# Antibody Fv variants against the B5 domain of phenylalanine–tRNA ligase

Target, the B5 domain of the Porphyromonas gingivalis phenylalanine–tRNA ligase beta subunit: LKPHLISLSFEKVNSVIGRTIEPEMVRSILNSLEIRISKEEDGVMTLEVPRYRTDVTRDVDVIEEIMRIYGYNQVEL

Starting Fv: VH: QVQLQESGPGLVKPSQTLSLTCSFSGFSFTNILISLGWIRQPSGKGLEWLAYIYPSDLKFYNPSLKSRLTISKDTSKNQVSLKITSVTAADTAVYFCARTFNGAFVYWGQGTLVTVSS VL: DIQMTQSTSSLSASVGDRVTITCRASQRVGDNLAWYQQKPGKAVKLLIYYADRLYSGVPSRFSGSGSGTDYTLTISSLQQEDFATYFCQQSYNSPLTFGQGTKLEIK

Modelled complex:
């Protein structure tokens, strides 16, 4: 069985969140969601989303998961 | 309070492997948004990022040095380690351990000097 | 790689002066820009993150500004303890890179 494929740019992540997120942090967050990056080209990731995540089917769904984990202004330094 | 302390060999001969350890305290290394890593500073020169590691064991390296670097962690000992293979005089520097968030190095250790010399 | 340039390597100033240190990135880094203070024999300290946000415990005389490629660190009224070397650093893209540093010295 193949995972669901979603294209997502780092720029769109940053634009929707309203803050530039270090690419490696984005990768760490995606890893925690069990979302694999199969390809990166020109700032666009091809994401492999596990089939059991039936609620994550579009790039905006992935961004919402990233936002939830990032918690804009919630992580104390 | 967050504390980071580097330890290293002081002196390493060329072509050998440099091993560094960062011991940390004052936090649990479990927050997936936090990483621990290494920066170095040759005498009288600027700072160079080397690598960092996340609690998930994801590892990121400076591409210019990636073939010679290995970062690892031992969560039972609250330690993060860095190995640099095939060292030369260019690897002489003060080595810092730091904790990061979103690419900012928030907490730094005092640094440990490593000299590569025959 | 994104090159960070601090065009002034050394700057002399007196206590009470307003001091501005500049940093230029070779491409846009947005708000992924931090400033650090380094004194001999001391751990490096984060001053500013997200280009303009003051880190907890840093005196309010420090401020950051800028966007795109041009950034500044300002000390509004220089104190004796502020004589140090200051570095900018970008985290927009790997590898993370630092400016060469600006040493602030007593006039």

The site comprised a helix from Pro23 to Ser32, the preceding loop from Arg19 to Glu22, helical Ile69, Tyr70 and Asn73, and the tail from Gln74 to Leu77. Binder residues are marked HC (heavy chain) or LC (light chain), and unmarked residues are the target's. Numbering is sequential along each chain and follows no antibody scheme. All structures and binding effects were computed, not measured.

1. The substitutions were HC Phe60→Arg, HC Gly103→Arg and LC Tyr50→Asn. The phenylalanine had rested on Glu24 and Arg27, the glycine backbone had hydrogen-bonded to Glu22, and the tyrosine had contacted Arg19 and Tyr70. The predicted effect on binding, judged against the start, was neutral, and the start was retained. The Fv adopted a different pose, its new arginines forming salt bridges with Asp55, Asp61, Glu64 and Glu65, so the tie said little about the original site.

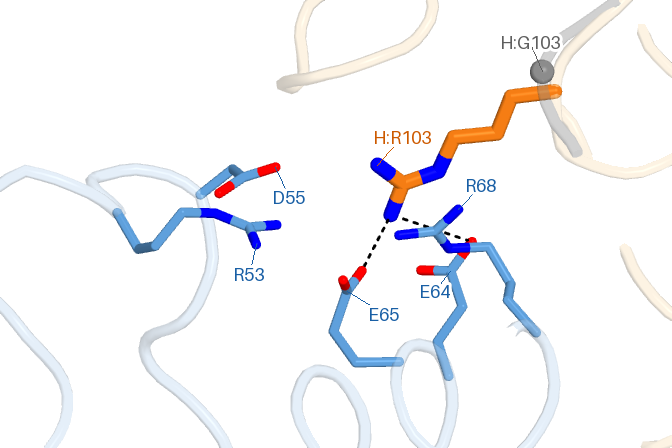
HC Gly103→Arg near Asp55, Glu64 and Glu65, with the old binder laid onto the new pose, the old side chain gray, the new one orange and target residues blue. Dashes in these pictures mark polar contacts in a single prediction; only those that persist from model to model count as bonds in the text.

2. LC Ser91→Glu replaced a residue that had grazed Glu22 and Pro23. Against the start, it likely tied on predicted binding and was not kept. The glutamate hardly reached Glu22, suggesting that this position was too peripheral for the added charge to matter much.

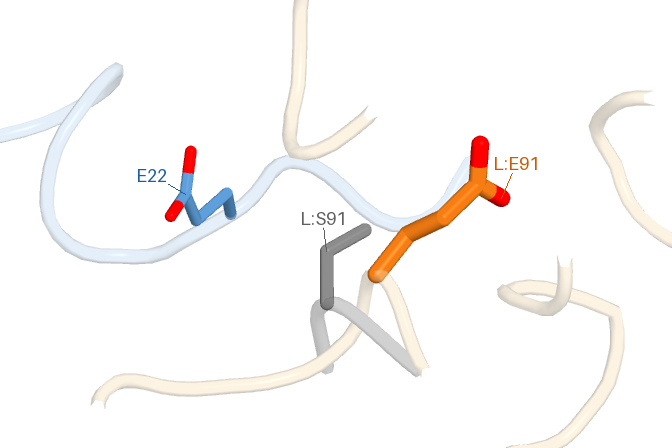
LC Ser91→Glu beside Glu22.

3. HC Ile32→Val was paired with HC Ser56→Leu. The isoleucine had touched Ile69 and made a backbone hydrogen bond to Ser28, while the serine had brushed Asn31. The pair was flagged as far tighter than the start in the model and became the best design so far. Valine kept the backbone bond, and both new side chains settled against Ser32. A better nonpolar fit along the helix probably explained the gain, though neither substitution was tested alone.

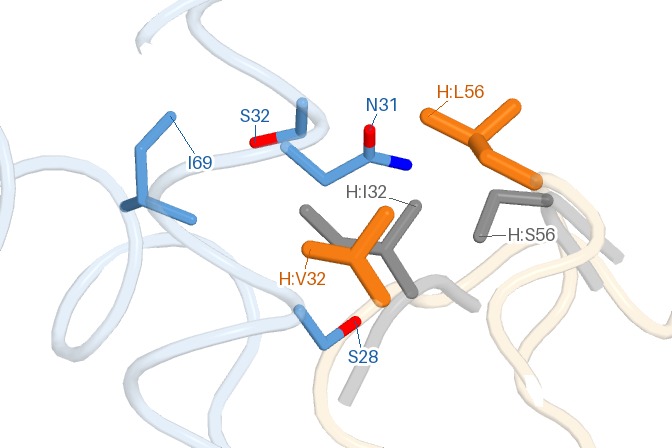
HC Ile32→Val and HC Ser56→Leu with Ser28, Asn31, Ser32 and Ile69.

4. This variant combined HC Asn31→Tyr, HC Phe101→His and LC Leu96→Tyr. The asparagine had bonded to the Asn73 backbone, the phenylalanine had lain against Met25, Val75 and Leu77, and the leucine had skimmed Glu22. With these present, the binder's hold was predicted to loosen greatly, and they were dropped. No reliable pose emerged. Polar histidine may have suited the hydrophobic patch poorly, but the other substitutions could also have been responsible.

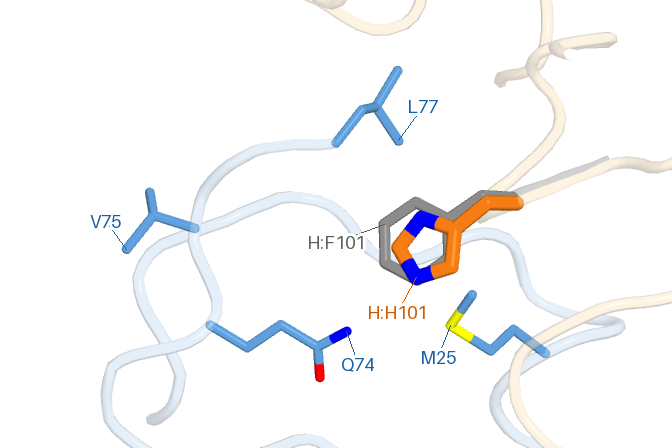
HC Phe101→His with Met25, Val75 and Leu77.

5. HC Asn102→Glu came with LC Ser94→Asn. The old asparagine had hydrogen-bonded to the backbone of Thr20 and Glu22 and touched Met25; the serine had scarcely met Glu24. The computed effect on binding, judged against the best design so far, was a large reduction. In an altered pose, HC Glu102 paired with Arg19 and LC Asn94 contacted Glu24. Glutamate lacks asparagine's side-chain hydrogen-bond donor, so the variant plausibly lost an anchor on the loop.

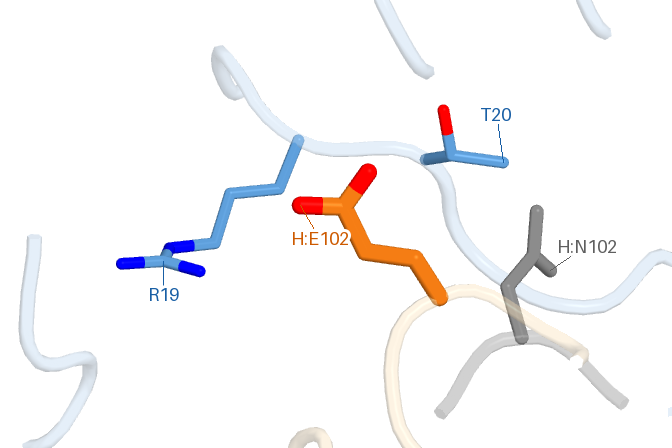
HC Asn102→Glu with Arg19 and Thr20, the old binder laid onto the new pose.

6. HC Phe60→Tyr added a hydroxyl to the ring lying against Glu24 and Arg27. Against the best design so far, it likely tied on modelled binding and was not adopted. Tyrosine kept the Glu24 contact but lost Arg27, suggesting that either ring could serve here.

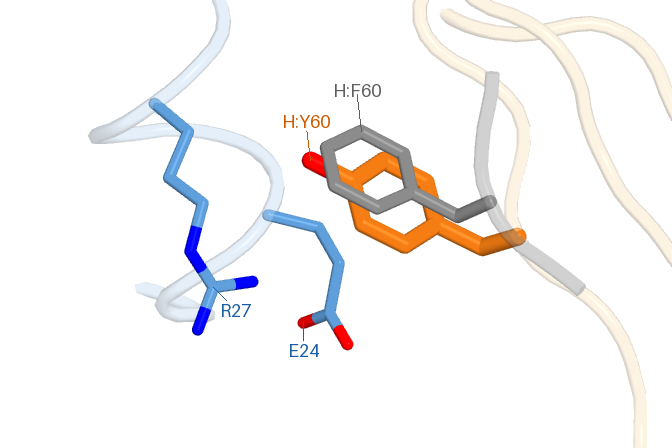
HC Phe60→Tyr with Glu24 and Arg27.

7. HC Val106→Leu and LC Tyr55→Lys changed two residues that had rested on Leu77, and LC Ser94→Arg changed one at the fringe of Glu24. The model flagged the variant as probably looser than the best design so far, and it was set aside. Arginine formed salt bridges with Glu22 and Glu24, and leucine stayed on Leu77, but lysine hardly reached it. The cost of taking charged groups out of water may have offset the new bridges.

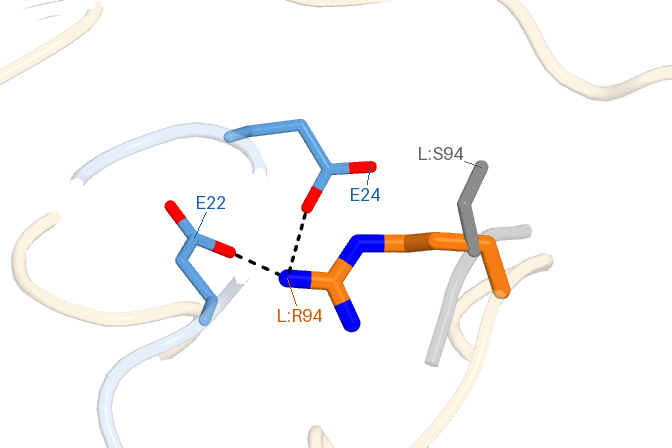
LC Ser94→Arg with Glu22 and Glu24.

8. HC Tyr54→Trp, HC Phe60→Tyr and LC Gly30→Ser were made together. HC Tyr54 had covered Glu24, Met25 and Ser28, the phenylalanine had met Glu24 and Arg27, and the glycine had had no lasting contact. With all three present, the hold was expected to loosen. Tryptophan kept the same partners, HC Tyr60 lost Arg27, and serine grazed Thr20. Since HC Phe60→Tyr alone had been neutral, suspicion fell on the bulkier tryptophan or the loss of a flexible glycine.

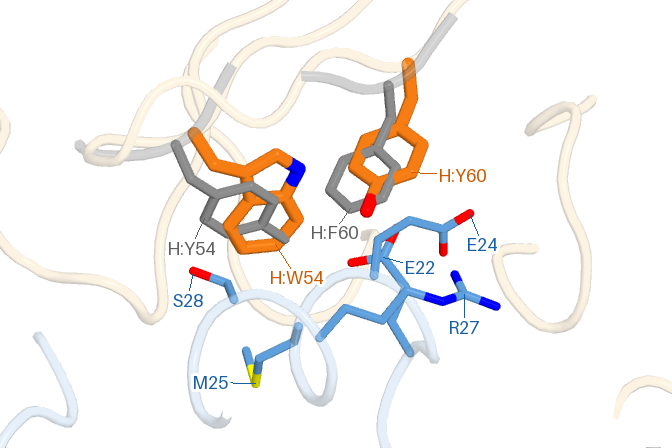
HC Tyr54→Trp and HC Phe60→Tyr with Glu24, Met25, Arg27 and Ser28.

9. HC Val32→Ile and HC Leu56→Ser reverted the two residues on Ser32, while LC Arg53→Glu reversed a positive charge near Arg19. The predicted effect on binding, relative to the best design so far, was a large reduction. Glutamate gained a salt bridge to Arg19, but isoleucine lay against Ile29 and Ile69, and neither reverted residue held Ser32. In line with variant 3, the fit on the helix seemed to outweigh the charge pairing.

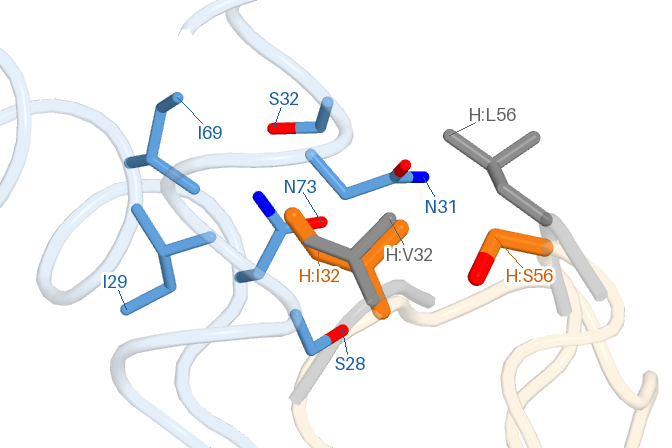
HC Val32→Ile and HC Leu56→Ser with Ser28, Ile29, Asn31, Ser32 and Ile69.

10. LC Asn32→Gln, LC Tyr55→Arg and LC Ser91→Gly were combined. The asparagine had touched Thr20 and bonded to its backbone, the tyrosine had leaned on Leu77, and the serine had brushed Glu22. Against the best design so far, the variant won on predicted binding and was carried forward. Glutamine touched Thr20 without the hydrogen bond, while arginine and glycine only grazed Leu77 and Glu22, respectively. These contacts did not explain the gain.

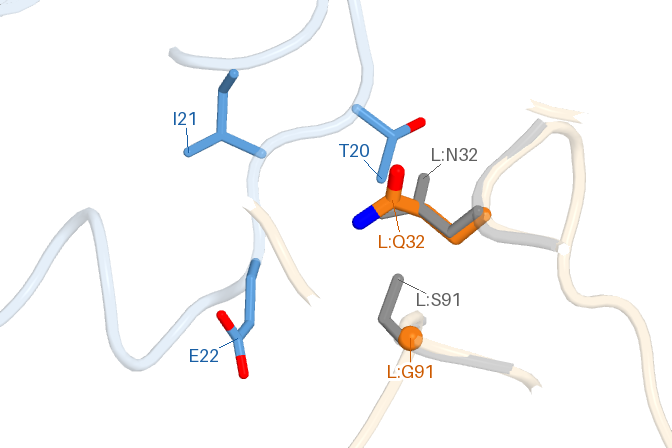
LC Asn32→Gln and LC Ser91→Gly with Thr20, Ile21 and Glu22.

11. HC Tyr54→Ala and HC Phe60→Asn replaced rings that together had contacted Glu24, Met25, Arg27 and Ser28. The prediction flagged this pair as far looser than the best design so far. The Fv could not be placed with confidence, probably because the small side chains left too little surface against the helix.

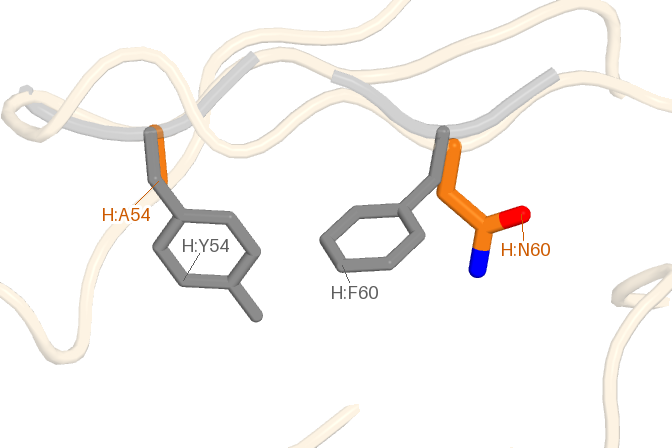
HC Tyr54→Ala and HC Phe60→Asn, the old binder laid onto the new pose, with no target residue near enough to draw.

12. HC Leu58→Trp accompanied LC Gln32→Asn. The leucine had sat against Arg27 and Ser28, and the glutamine against Thr20. With both substitutions present, the modelled hold loosened. Tryptophan instead touched and hydrogen-bonded to Asn31, asparagine regained its bond to the Thr20 backbone, and HC Phe101 lost Met25. The large ring may have disturbed the fit on the helix, although the LC reversion could have contributed.

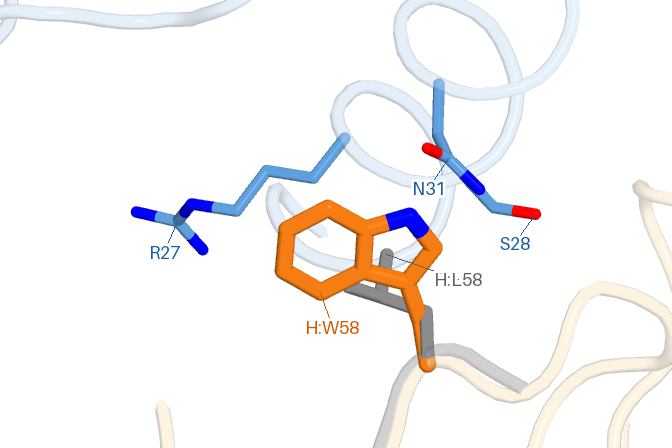
HC Leu58→Trp with Arg27, Ser28 and Asn31.

13. HC Ser35→Ala altered a residue with no persistent target contact. The computed effect on binding, judged against the best design so far, was a slight improvement, and the substitution was kept. Alanine made no lasting contact either, so any benefit was presumably indirect.

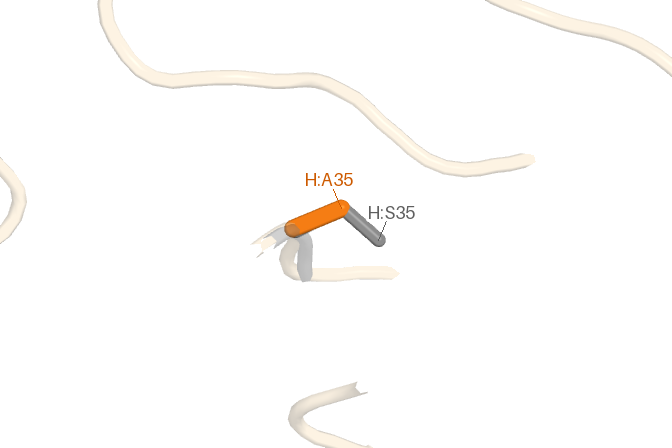
HC Ser35→Ala, with no target residue near enough to draw.

14. HC Ile34→Ala and LC Ser94→His replaced residues that had lightly touched Val75 and Glu24, respectively. Against the best design so far, the pair lost on predicted binding. Histidine hydrogen-bonded to Glu22 and Glu24, but alanine made no stable contact and HC Phe101 lost Leu77. The isoleucine may have supported packing against the tail.

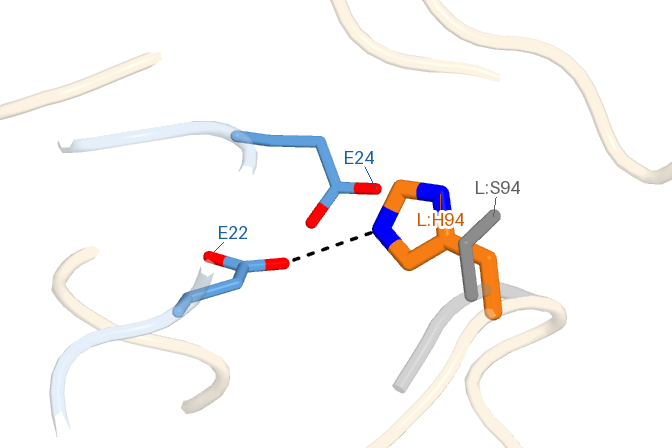
LC Ser94→His with Glu22 and Glu24.

15. HC Phe60→Tyr was joined with LC Gln32→Asn. The phenylalanine had contacted Glu24 and Arg27, and the glutamine Thr20. The model flagged the variant as looser than the best design so far. Tyrosine kept only Glu24, asparagine again bonded to the Thr20 backbone, and HC Asn31 lost Asn73. Because HC Phe60→Tyr had been neutral in an earlier background, this result and variant 12 suggested a preference for LC Gln32.

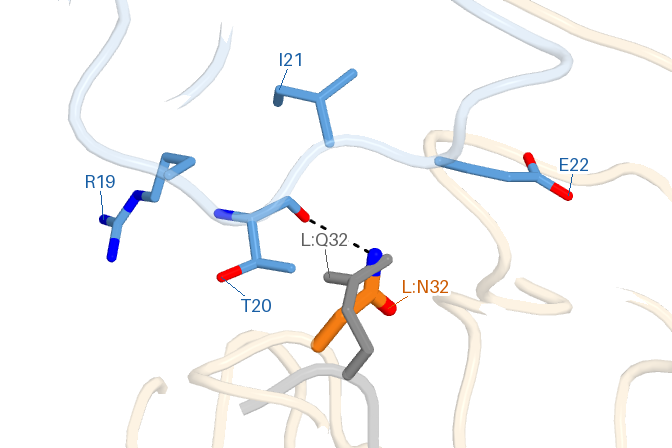
LC Gln32→Asn with Arg19, Thr20, Ile21 and Glu22.

The overall best was variant 13, predicted to bind far better than the start. It carried HC Ile32→Val, HC Ser35→Ala, HC Ser56→Leu, LC Asn32→Gln, LC Tyr55→Arg and LC Ser91→Gly.

Final Fv: VH: QVQLQESGPGLVKPSQTLSLTCSFSGFSFTNVLIALGWIRQPSGKGLEWLAYIYPLDLKFYNPSLKSRLTISKDTSKNQVSLKITSVTAADTAVYFCARTFNGAFVYWGQGTLVTVSS VL: DIQMTQSTSSLSASVGDRVTITCRASQRVGDQLAWYQQKPGKAVKLLIYYADRLRSGVPSRFSGSGSGTDYTLTISSLQQEDFATYFCQQGYNSPLTFGQGTKLEIK

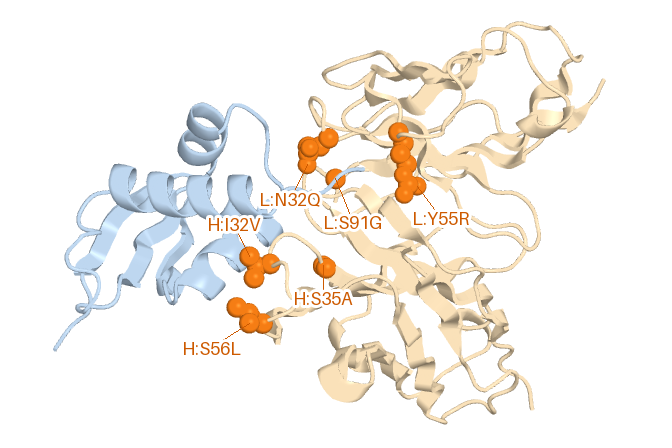
The final complex, with the target pale blue, the binder pale orange and side chains that differ from the start as orange spheres.

Along the helix, the predictions favored aliphatic side chains of moderate size, with HC Val32 and HC Leu56 together on Ser32 and HC Leu58 on Arg27 and Ser28. They also favored aromatic cover around Glu24 from HC Tyr54 and HC Phe60, where tyrosine was tolerated too. Hydrophobic HC Leu33 and HC Phe101 covered Met25 and its nonpolar neighbors. On the loop, the preferred design used the amide of HC Asn102 to bond to the backbone, HC Tyr52 and the HC Gly103 backbone to hold Glu22, acidic LC Asp31 to pair with Arg19, and LC Gln32 to meet Thr20.

The predictions argued against shrinking both rings at HC 54 and HC 60, and against variants with tryptophan at HC 54 or HC 58, histidine at HC 101 or glutamate at HC 102, though none of these substitutions was isolated. New salt bridges or hydrogen bonds from LC 53 or LC 94 never came with a predicted gain, so they appeared less valuable than a close fit along the helix.